Side-chain substitutions in a minibinder against a betaproteobacterial response regulator

The target is a response regulator from unclassified Betaproteobacteria, possibly a single domain of it.

Target sequence: MQDERSPLHAASEGAARRAVKGKLRVLIADDDRDMVATLAAILNDEGHTVREVYRGTEVLRLIEQFDPDVALVDIGMPGMSGYDVAREVRETHDKRPMLIAITGWKKPSDRILARLVGFDHHLPKPFEARDLLNLLDPVAASGASSGTR

Starting binder: MITKEELEERKKKYNKIKKEKFKEMLKLTDDEELKKDLKEFYNNPDEYDKVAEKVLEIREKDENGISKKIFETLFIEVMILYKKIEIEEKRLKQ

Backbone model:
């Protein structure tokens, strides 16, 4: 019923396959509460559903409960670093969620280590909301968000 | 926040652990080019970007041997130890 579009005109996969195309479930893991609240508000305004965690030790549980399409993880969290989080997530989750490292580190080696532990993207701080949205838009458009069971 | 003295103690501890893991990594590969790169990295820590790129390429290959997985795990652990030092150094500067 929602498929009043024209399929040859809606080469954008149409919204009929899943919920709303372009709508993602996003987990934010960062102990900076003000930044998290700001990002969550921006993502909600774009139509995404957001969950927040403030400690790395809670991330895997929230991934299992929330089933995010994308998780933003702060590398510099105290105690359990974002590197440790990504390794733990990838031990049980192959390609989903998409993991984005949020970090104050800009060296090429920081990007490579992030990839080695399982991050798909690396977003250096400070970043603008547009930078994040640019990473999310291809994921929302691809339809490749269907997960493993 | 740690002190500068505590950071130096952590550097010594991490270097000892790195050396032990490096020796294990050398036992797990027969790739002589990789062994040479690891030895250069061990003597010149600033070279680890090159070794890290090679490890990422090995992961993408169709090899699933247990020794390759153990090797990758050891390398990642060494790299994380280096990065933990850098994280603490940045916090001391702030």
């Amino acid at each position: 019923m929602q498929d009043e579009r024209s399929p040859l005109h809606a080469a954008s996969e149409g919204a009929a396959r899943r919920a709303v195309k372009g709508k993602l479930r996003v987990l934010i893991a960062d102990d900076d509460r003000d930044m998290v609240a700001t990002l969550a508000a921006i993502l909600n305004d774009e139509g995404h559903t957001v969950r927040e965690v403030y400690r790395g030790t809670e991330v895997l549980r929230l991934i299992e409960q929330f089933d995010p399409d994308v998780a933003l993880v702060d590398i510099g969290m105290p105690g359990m670093s974002g590197y440790d989080v990504a390794r733990e997530v990838r031990e049980t989750h192959d390609k989903r969620p998409m993991l984005i490292a949020i970090t104050g580190w800009k060296k090429p080696s920081d990007r490579i280590l992030a990839r080695l532990v399982g991050f798909d993207h690396h977003l250096p701080k400070p970043f603008e909301a547009r930078d994040l949205l640019n990473l999310l838009d291809p994921v929302a458009a691809s339809g490749a968000s269907s997960g493993t069971r | 926040m740690i002190t500068k003295e505590e950071l130096e103690e952590r550097k010594k501890k991490y270097n000892k652990i790195k050396k032990e893991k490096f020796k294990e990594m050398l036992k797990l590969t027969d790739d002589e080019e990789l062994k040479k790169d690891l030895k250069e990295f061990y003597n010149n820590p600033d070279e680890y970007d090159k070794v890290a790129e090679k490890v990422l390429e090995i992961r993408e290959k169709d090899e699933n041997g247990i020794s390759k997985k153990i090797f990758e795990t050891l390398f990642i652990e060494v790299m994380i130890l280096y990065k933990k030092i850098e994280i603490e150094e940045k916090r001391l500067k702030q």

All structures and binding outcomes described here were predicted computationally, not measured.

Trial 1. p.Asp49Thr/p.Arg59Thr, in helix 3 of the starting binder, was predicted to be neutral, so the start remained the template (the best design so far). Asp49 had hydrogen-bonded to target Ser109, and Arg59 to the backbone of target Arg115 and Leu116. The threonines kept none of these bonds, and other helix 3 contacts lapsed. New helix 4 contacts may have compensated: binder Ile80 reached target Val117, and binder Lys84 reached target Gly79 and Asp84.

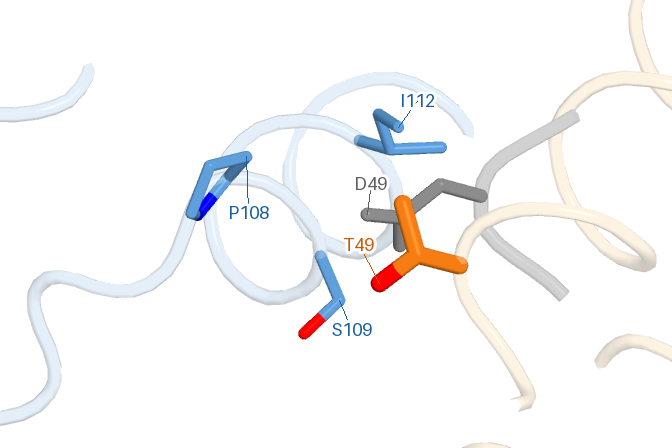
Position 49 in p.Asp49Thr, with the old side chain gray, the new one orange and target Pro108, Ser109 and Ile112 blue. Throughout, dashed lines are the polar contacts of just the one model drawn; some don't hold up in repeat predictions, and the text doesn't count them.

Trial 2. p.Glu72Gly, in helix 4, scored level with the template and was not kept. Glu72 had only grazed target Leu116, so there was probably little to lose, although binder Ile76 also came off target Arg87.

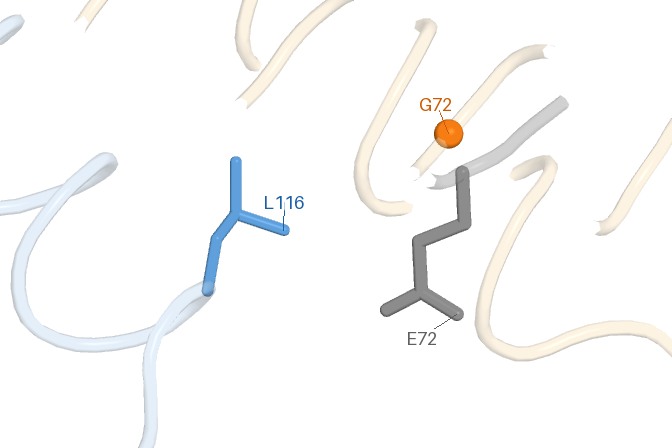
The p.Glu72Gly substitution beside target Leu116.

Trial 3. p.Arg59Leu/p.Glu86Ala was predicted to bind worse and was dropped. No reliable binding mode emerged. Leucine cannot make Arg59's side-chain hydrogen bonds to the target backbone, and alanine is much shorter than Glu86, which had rested on target Trp105. Either change could have been responsible.

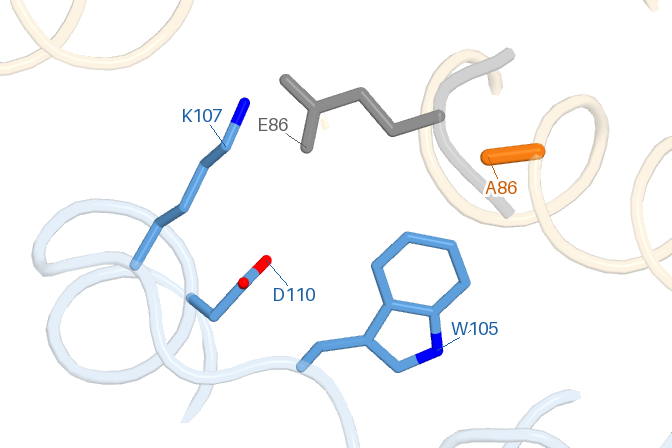
The p.Glu86Ala substitution with target Trp105, Lys107 and Asp110.

Trial 4. p.Glu60Arg, in helix 3, was predicted to leave binding about unchanged, and the template stood. Glu60 had formed a salt bridge with target Arg115, whereas the arginine found no stable partner. Tolerance of a full charge reversal suggests that this ion pair contributed little.

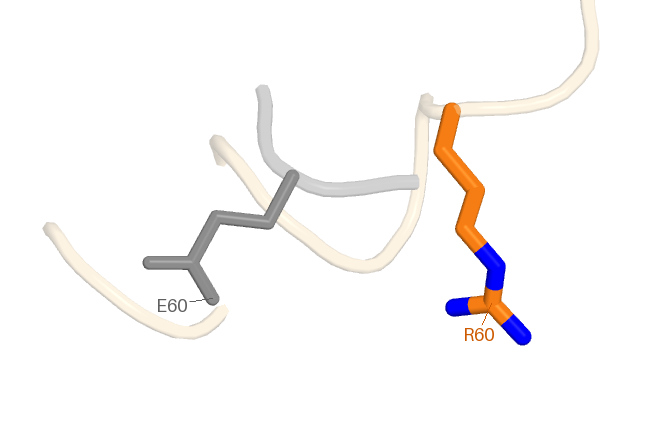
The p.Glu60Arg substitution, with the old binder overlaid on the new pose and no target residue close enough to draw.

Trial 5. p.Ile87Thr/p.Arg91Gln, late in helix 4, scored below the template and was discarded. Ile87 had packed against target Trp105, which the smaller, more polar threonine only brushed. Arg91 had lain against target Pro78, and glutamine lost that contact. Reduced coverage of these rings is a plausible cause, though the two effects could not be separated.

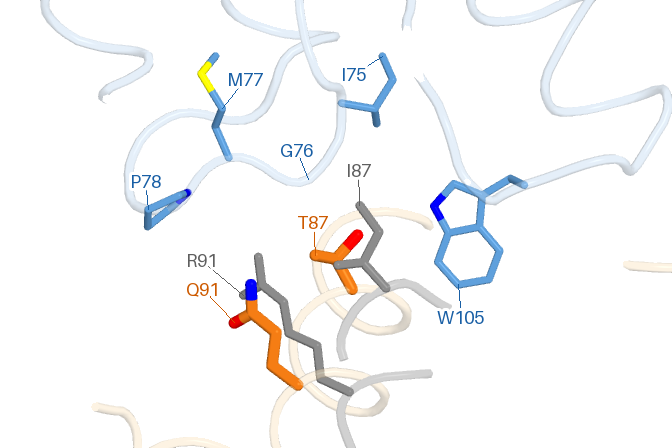
The p.Ile87Thr/p.Arg91Gln pair with target Ile75, Gly76, Met77, Pro78 and Trp105.

Trial 6. p.Ala52Ser, in helix 3, was predicted to be neutral and was not retained. Serine kept alanine's contact with target Ile112 and also touched target Ser109. A small side chain apparently fitted here with or without a hydroxyl.

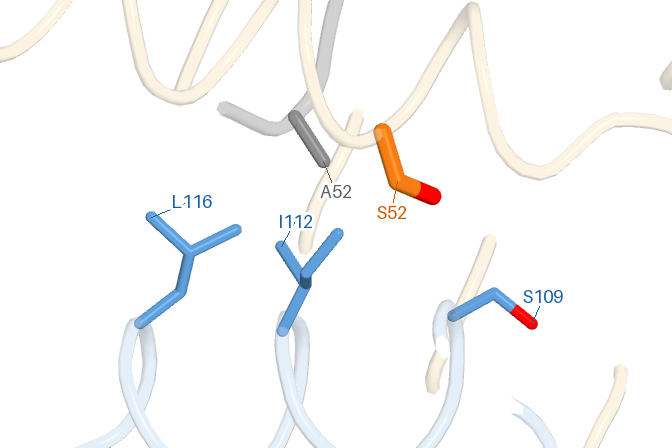
The p.Ala52Ser substitution with target Ser109, Ile112 and Leu116.

Trial 7. p.Arg59Leu/p.Lys90Pro was predicted to weaken binding and was set aside. Leu59 lost arginine's hold on target Arg115 and Leu116, and Pro90 lost lysine's packing against target Trp105, while binder Asp49 picked up target Lys107. Proline also lacks the backbone NH that a helix needs, so it may have disturbed the end of helix 4.

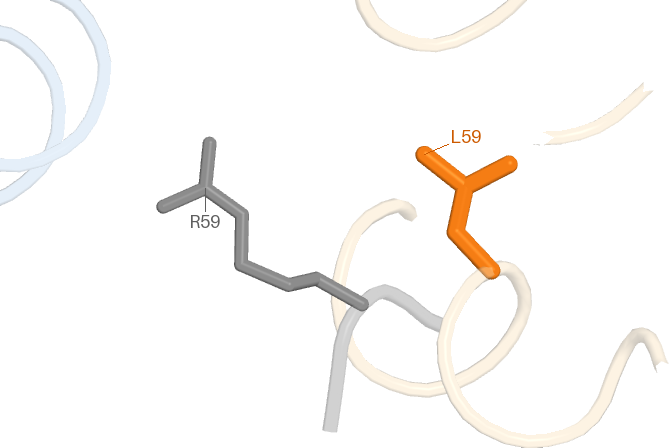
The p.Arg59Leu substitution, with the old binder superposed on the new pose and no target residue within drawing range.

Trial 8. p.Tyr48Phe/p.Ile87Phe scored about the same as the template, which stayed in place. In the loop before helix 3, Phe48 touched target Ser109, where tyrosine had made no lasting contact. Phe87 retained target Trp105 and added target Ile75 and Tyr83, while binder Ile76 left target Arg87. The hydrophobic patch seemed to have room for a ring, but the extra packing brought no net predicted gain.

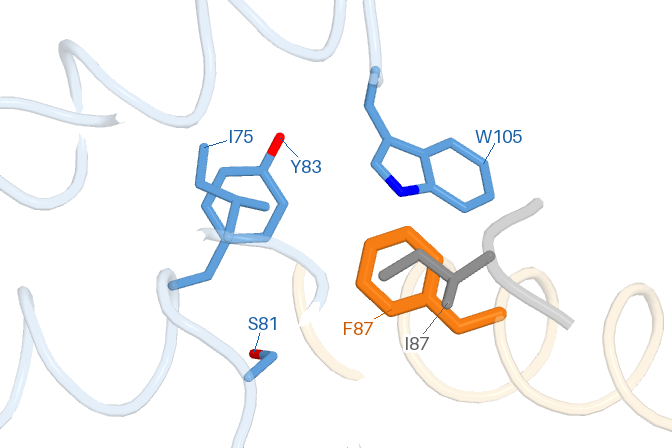
The p.Ile87Phe substitution among target Ile75, Ser81, Tyr83 and Trp105.

Trial 9. p.Lys90Glu/p.Arg91Tyr was predicted to bind about as well as the template and was not carried forward. Glu90 still lay against target Trp105, and Tyr91 against target Pro78. Since both positive charges were gone, these positions probably served mainly by laying carbon atoms against the target's rings.

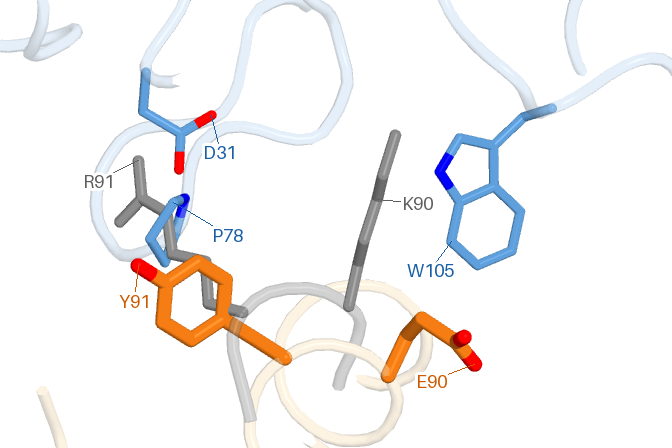
The p.Lys90Glu/p.Arg91Tyr pair with target Asp31, Pro78 and Trp105, the old binder overlaid on the new pose.

Trial 10. p.Lys90Pro/p.Arg91Val was predicted to be deleterious, leaving the template unchanged. The contacts with target Trp105 and Pro78 both disappeared, as did that of binder Glu53 with target Ile112. Compared with trial 9, this suggests that reach and an intact helix mattered more here than charge.

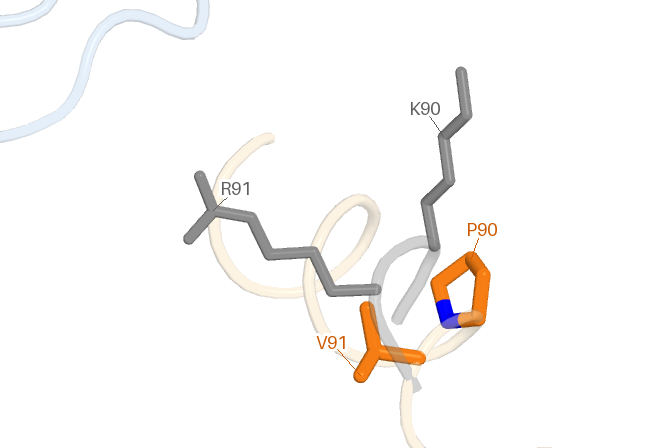
The p.Lys90Pro/p.Arg91Val pair, with the old binder laid over the new pose and no target residue near enough to show.

Trial 11. p.Val55Ile/p.Ile80Trp was predicted to bind far worse and was rejected. The complex could not be modelled with confidence. Val55, in helix 3, had only skimmed target Leu116, but Ile80, in helix 4, had nestled among target Tyr83, Arg87 and Leu113. Crowding by the bulky tryptophan is the likelier explanation, although it was never tested alone.

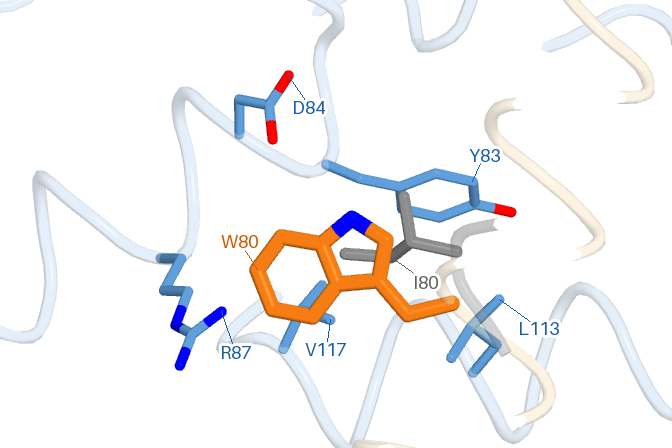
The p.Ile80Trp substitution with target Tyr83, Asp84, Arg87, Leu113 and Val117.

Trial 12. p.Arg59Leu/p.Ile87Val scored below the template and was not adopted. Again there was no dependable pose. The pair removed the arginine that bonded to the target backbone and shortened the side chain facing target Trp105. Every design with Leu59 had now fared worse, casting suspicion on it, but each had carried a second substitution.

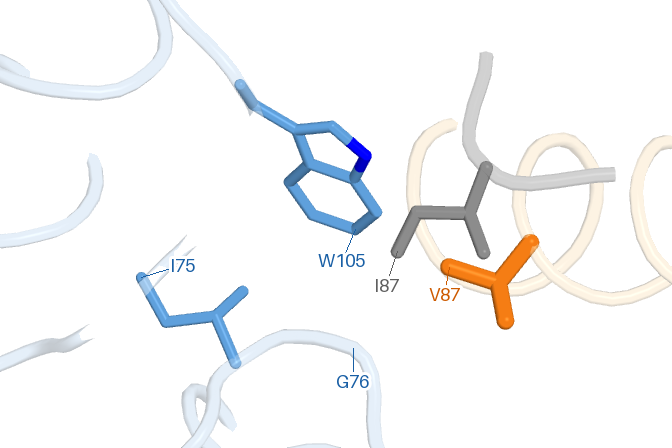
The p.Ile87Val substitution near target Ile75, Gly76 and Trp105.

Trial 13. p.Asp49Arg/p.Arg59Met was predicted to weaken binding, so the template was retained. Arg49 lost aspartate's hydrogen bond to target Ser109, and Met59 touched target Leu116 without bonding to the backbone. Binder Ala52 and Glu53 also left target Ile112. Threonines at 49 and 59 had been tolerated, so lost hydrogen bonds alone cannot explain this. The larger replacements may have seated helix 3 less well.

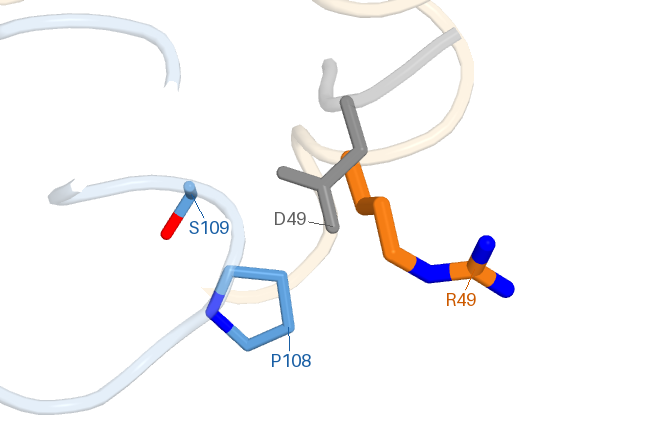
The p.Asp49Arg substitution near target Pro108 and Ser109.

Trial 14. p.Asn44Gly was predicted to bind far better and became the new template. Neither residue made a lasting target contact from this position, in the loop before helix 3. Binder Ala52 gained target Ser109 and binder Ile87 lost target Trp105, which hardly explains so large a change. Glycine permits backbone angles that other residues disfavor and may have eased the turn.

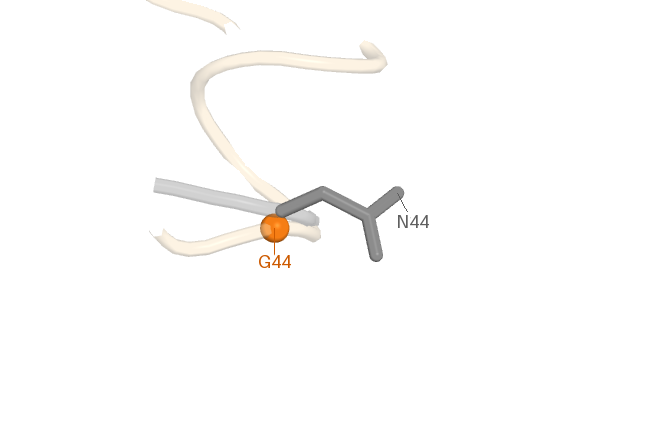
The p.Asn44Gly substitution, with the old binder overlaid on the new pose and no target residue close enough to draw.

Trial 15. p.Phe41Ala/p.Asp62Pro scored above the Gly44 template and replaced it. Position 41, in helix 2, and position 62, in the loop after helix 3, had no stable target contact before or after. Elsewhere, binder Asp46 formed a salt bridge with target Lys107, binder Glu86 hydrogen-bonded to target Trp105, and binder Ile87 returned to that ring. The effect was presumably indirect, perhaps through helix packing or a stiffer loop, and neither substitution could be credited alone.

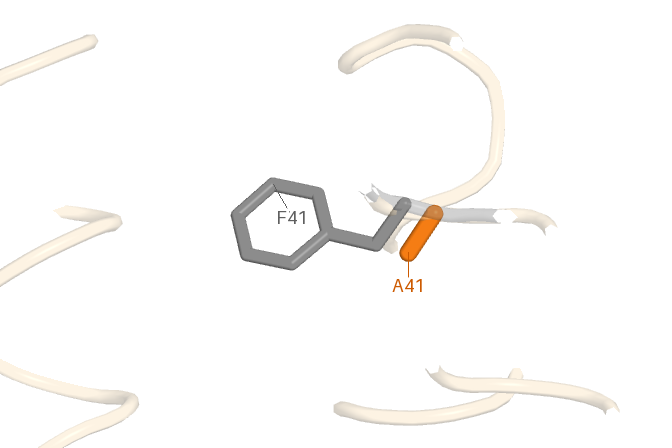
The p.Phe41Ala substitution, with no target residue within drawing range.

Trial 16. p.Lys68Gln/p.Arg91Lys, both in helix 4, was predicted to be beneficial and was carried forward. Position 68 stayed clear of the target. In the template, Arg91 by now paired with target Asp31 as well as touching target Pro78, and lysine preserved both interactions. Binder Arg59 regained a hydrogen bond to the backbone of target Arg115, while the Asp46 salt bridge and Glu86 hydrogen bond from trial 15 disappeared. These shifts do not clearly account for the gain.

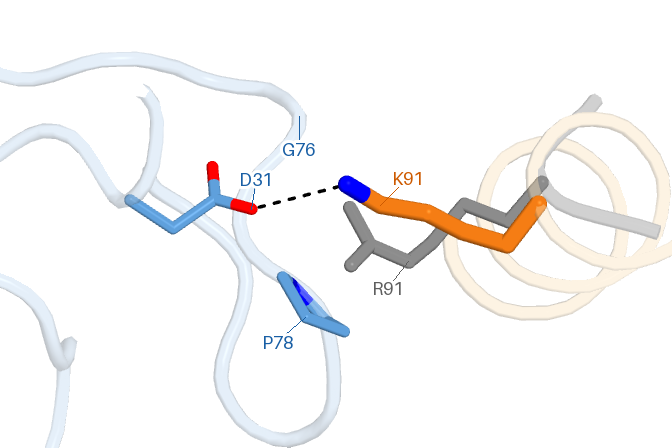
The p.Arg91Lys substitution with target Asp31, Gly76 and Pro78.

The best design overall carried p.Phe41Ala/p.Asn44Gly/p.Asp62Pro/p.Lys68Gln/p.Arg91Lys. It was predicted to bind far better than the start, with a confidently modelled interface.

Final binder: MITKEELEERKKKYNKIKKEKFKEMLKLTDDEELKKDLKEAYNGPDEYDKVAEKVLEIREKPENGISQKIFETLFIEVMILYKKIEIEEKKLKQ

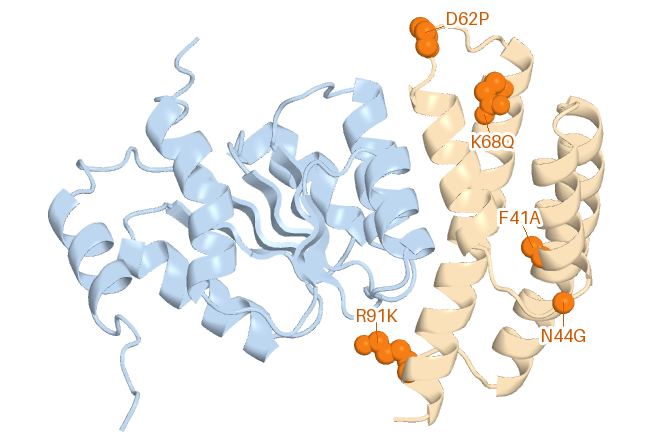
The final complex, with the target pale blue, the binder pale orange and side chains that differ from the start as orange spheres.

For this target, the predictions favor two helices covering a largely hydrophobic surface, with polar contacts around it. On binder helix 4, that means aliphatic residues at 76, 79 and 80 against target Tyr83, Arg87, Leu113 and Leu116, and Lys83 lying along target Tyr83 and Trp105 while pairing with target Asp110. Binder position 87 suits isoleucine or phenylalanine against target Trp105, and position 90 a long side chain of either charge. Position 91 needs to reach target Pro78, and lysine there also pairs with target Asp31.

On binder helix 3, the models favor a small residue at 52 and Leu56 against target Ile112, with Asp49 bonding to target Ser109 and Arg59 to the backbone of target Arg115 and Leu116. Those bonds could be spared in the threonine pair, and the charge at binder position 60 mattered little.

The substitutions to avoid, all judged from paired changes, are tryptophan at 80, proline at 90, threonine or valine at 87, glutamine or valine at 91, leucine or methionine at 59, and arginine at 49. Every predicted gain involved a position away from the target, most clearly Gly44, so the predictions favor preserving the contact face while tuning the loops and scaffold behind it.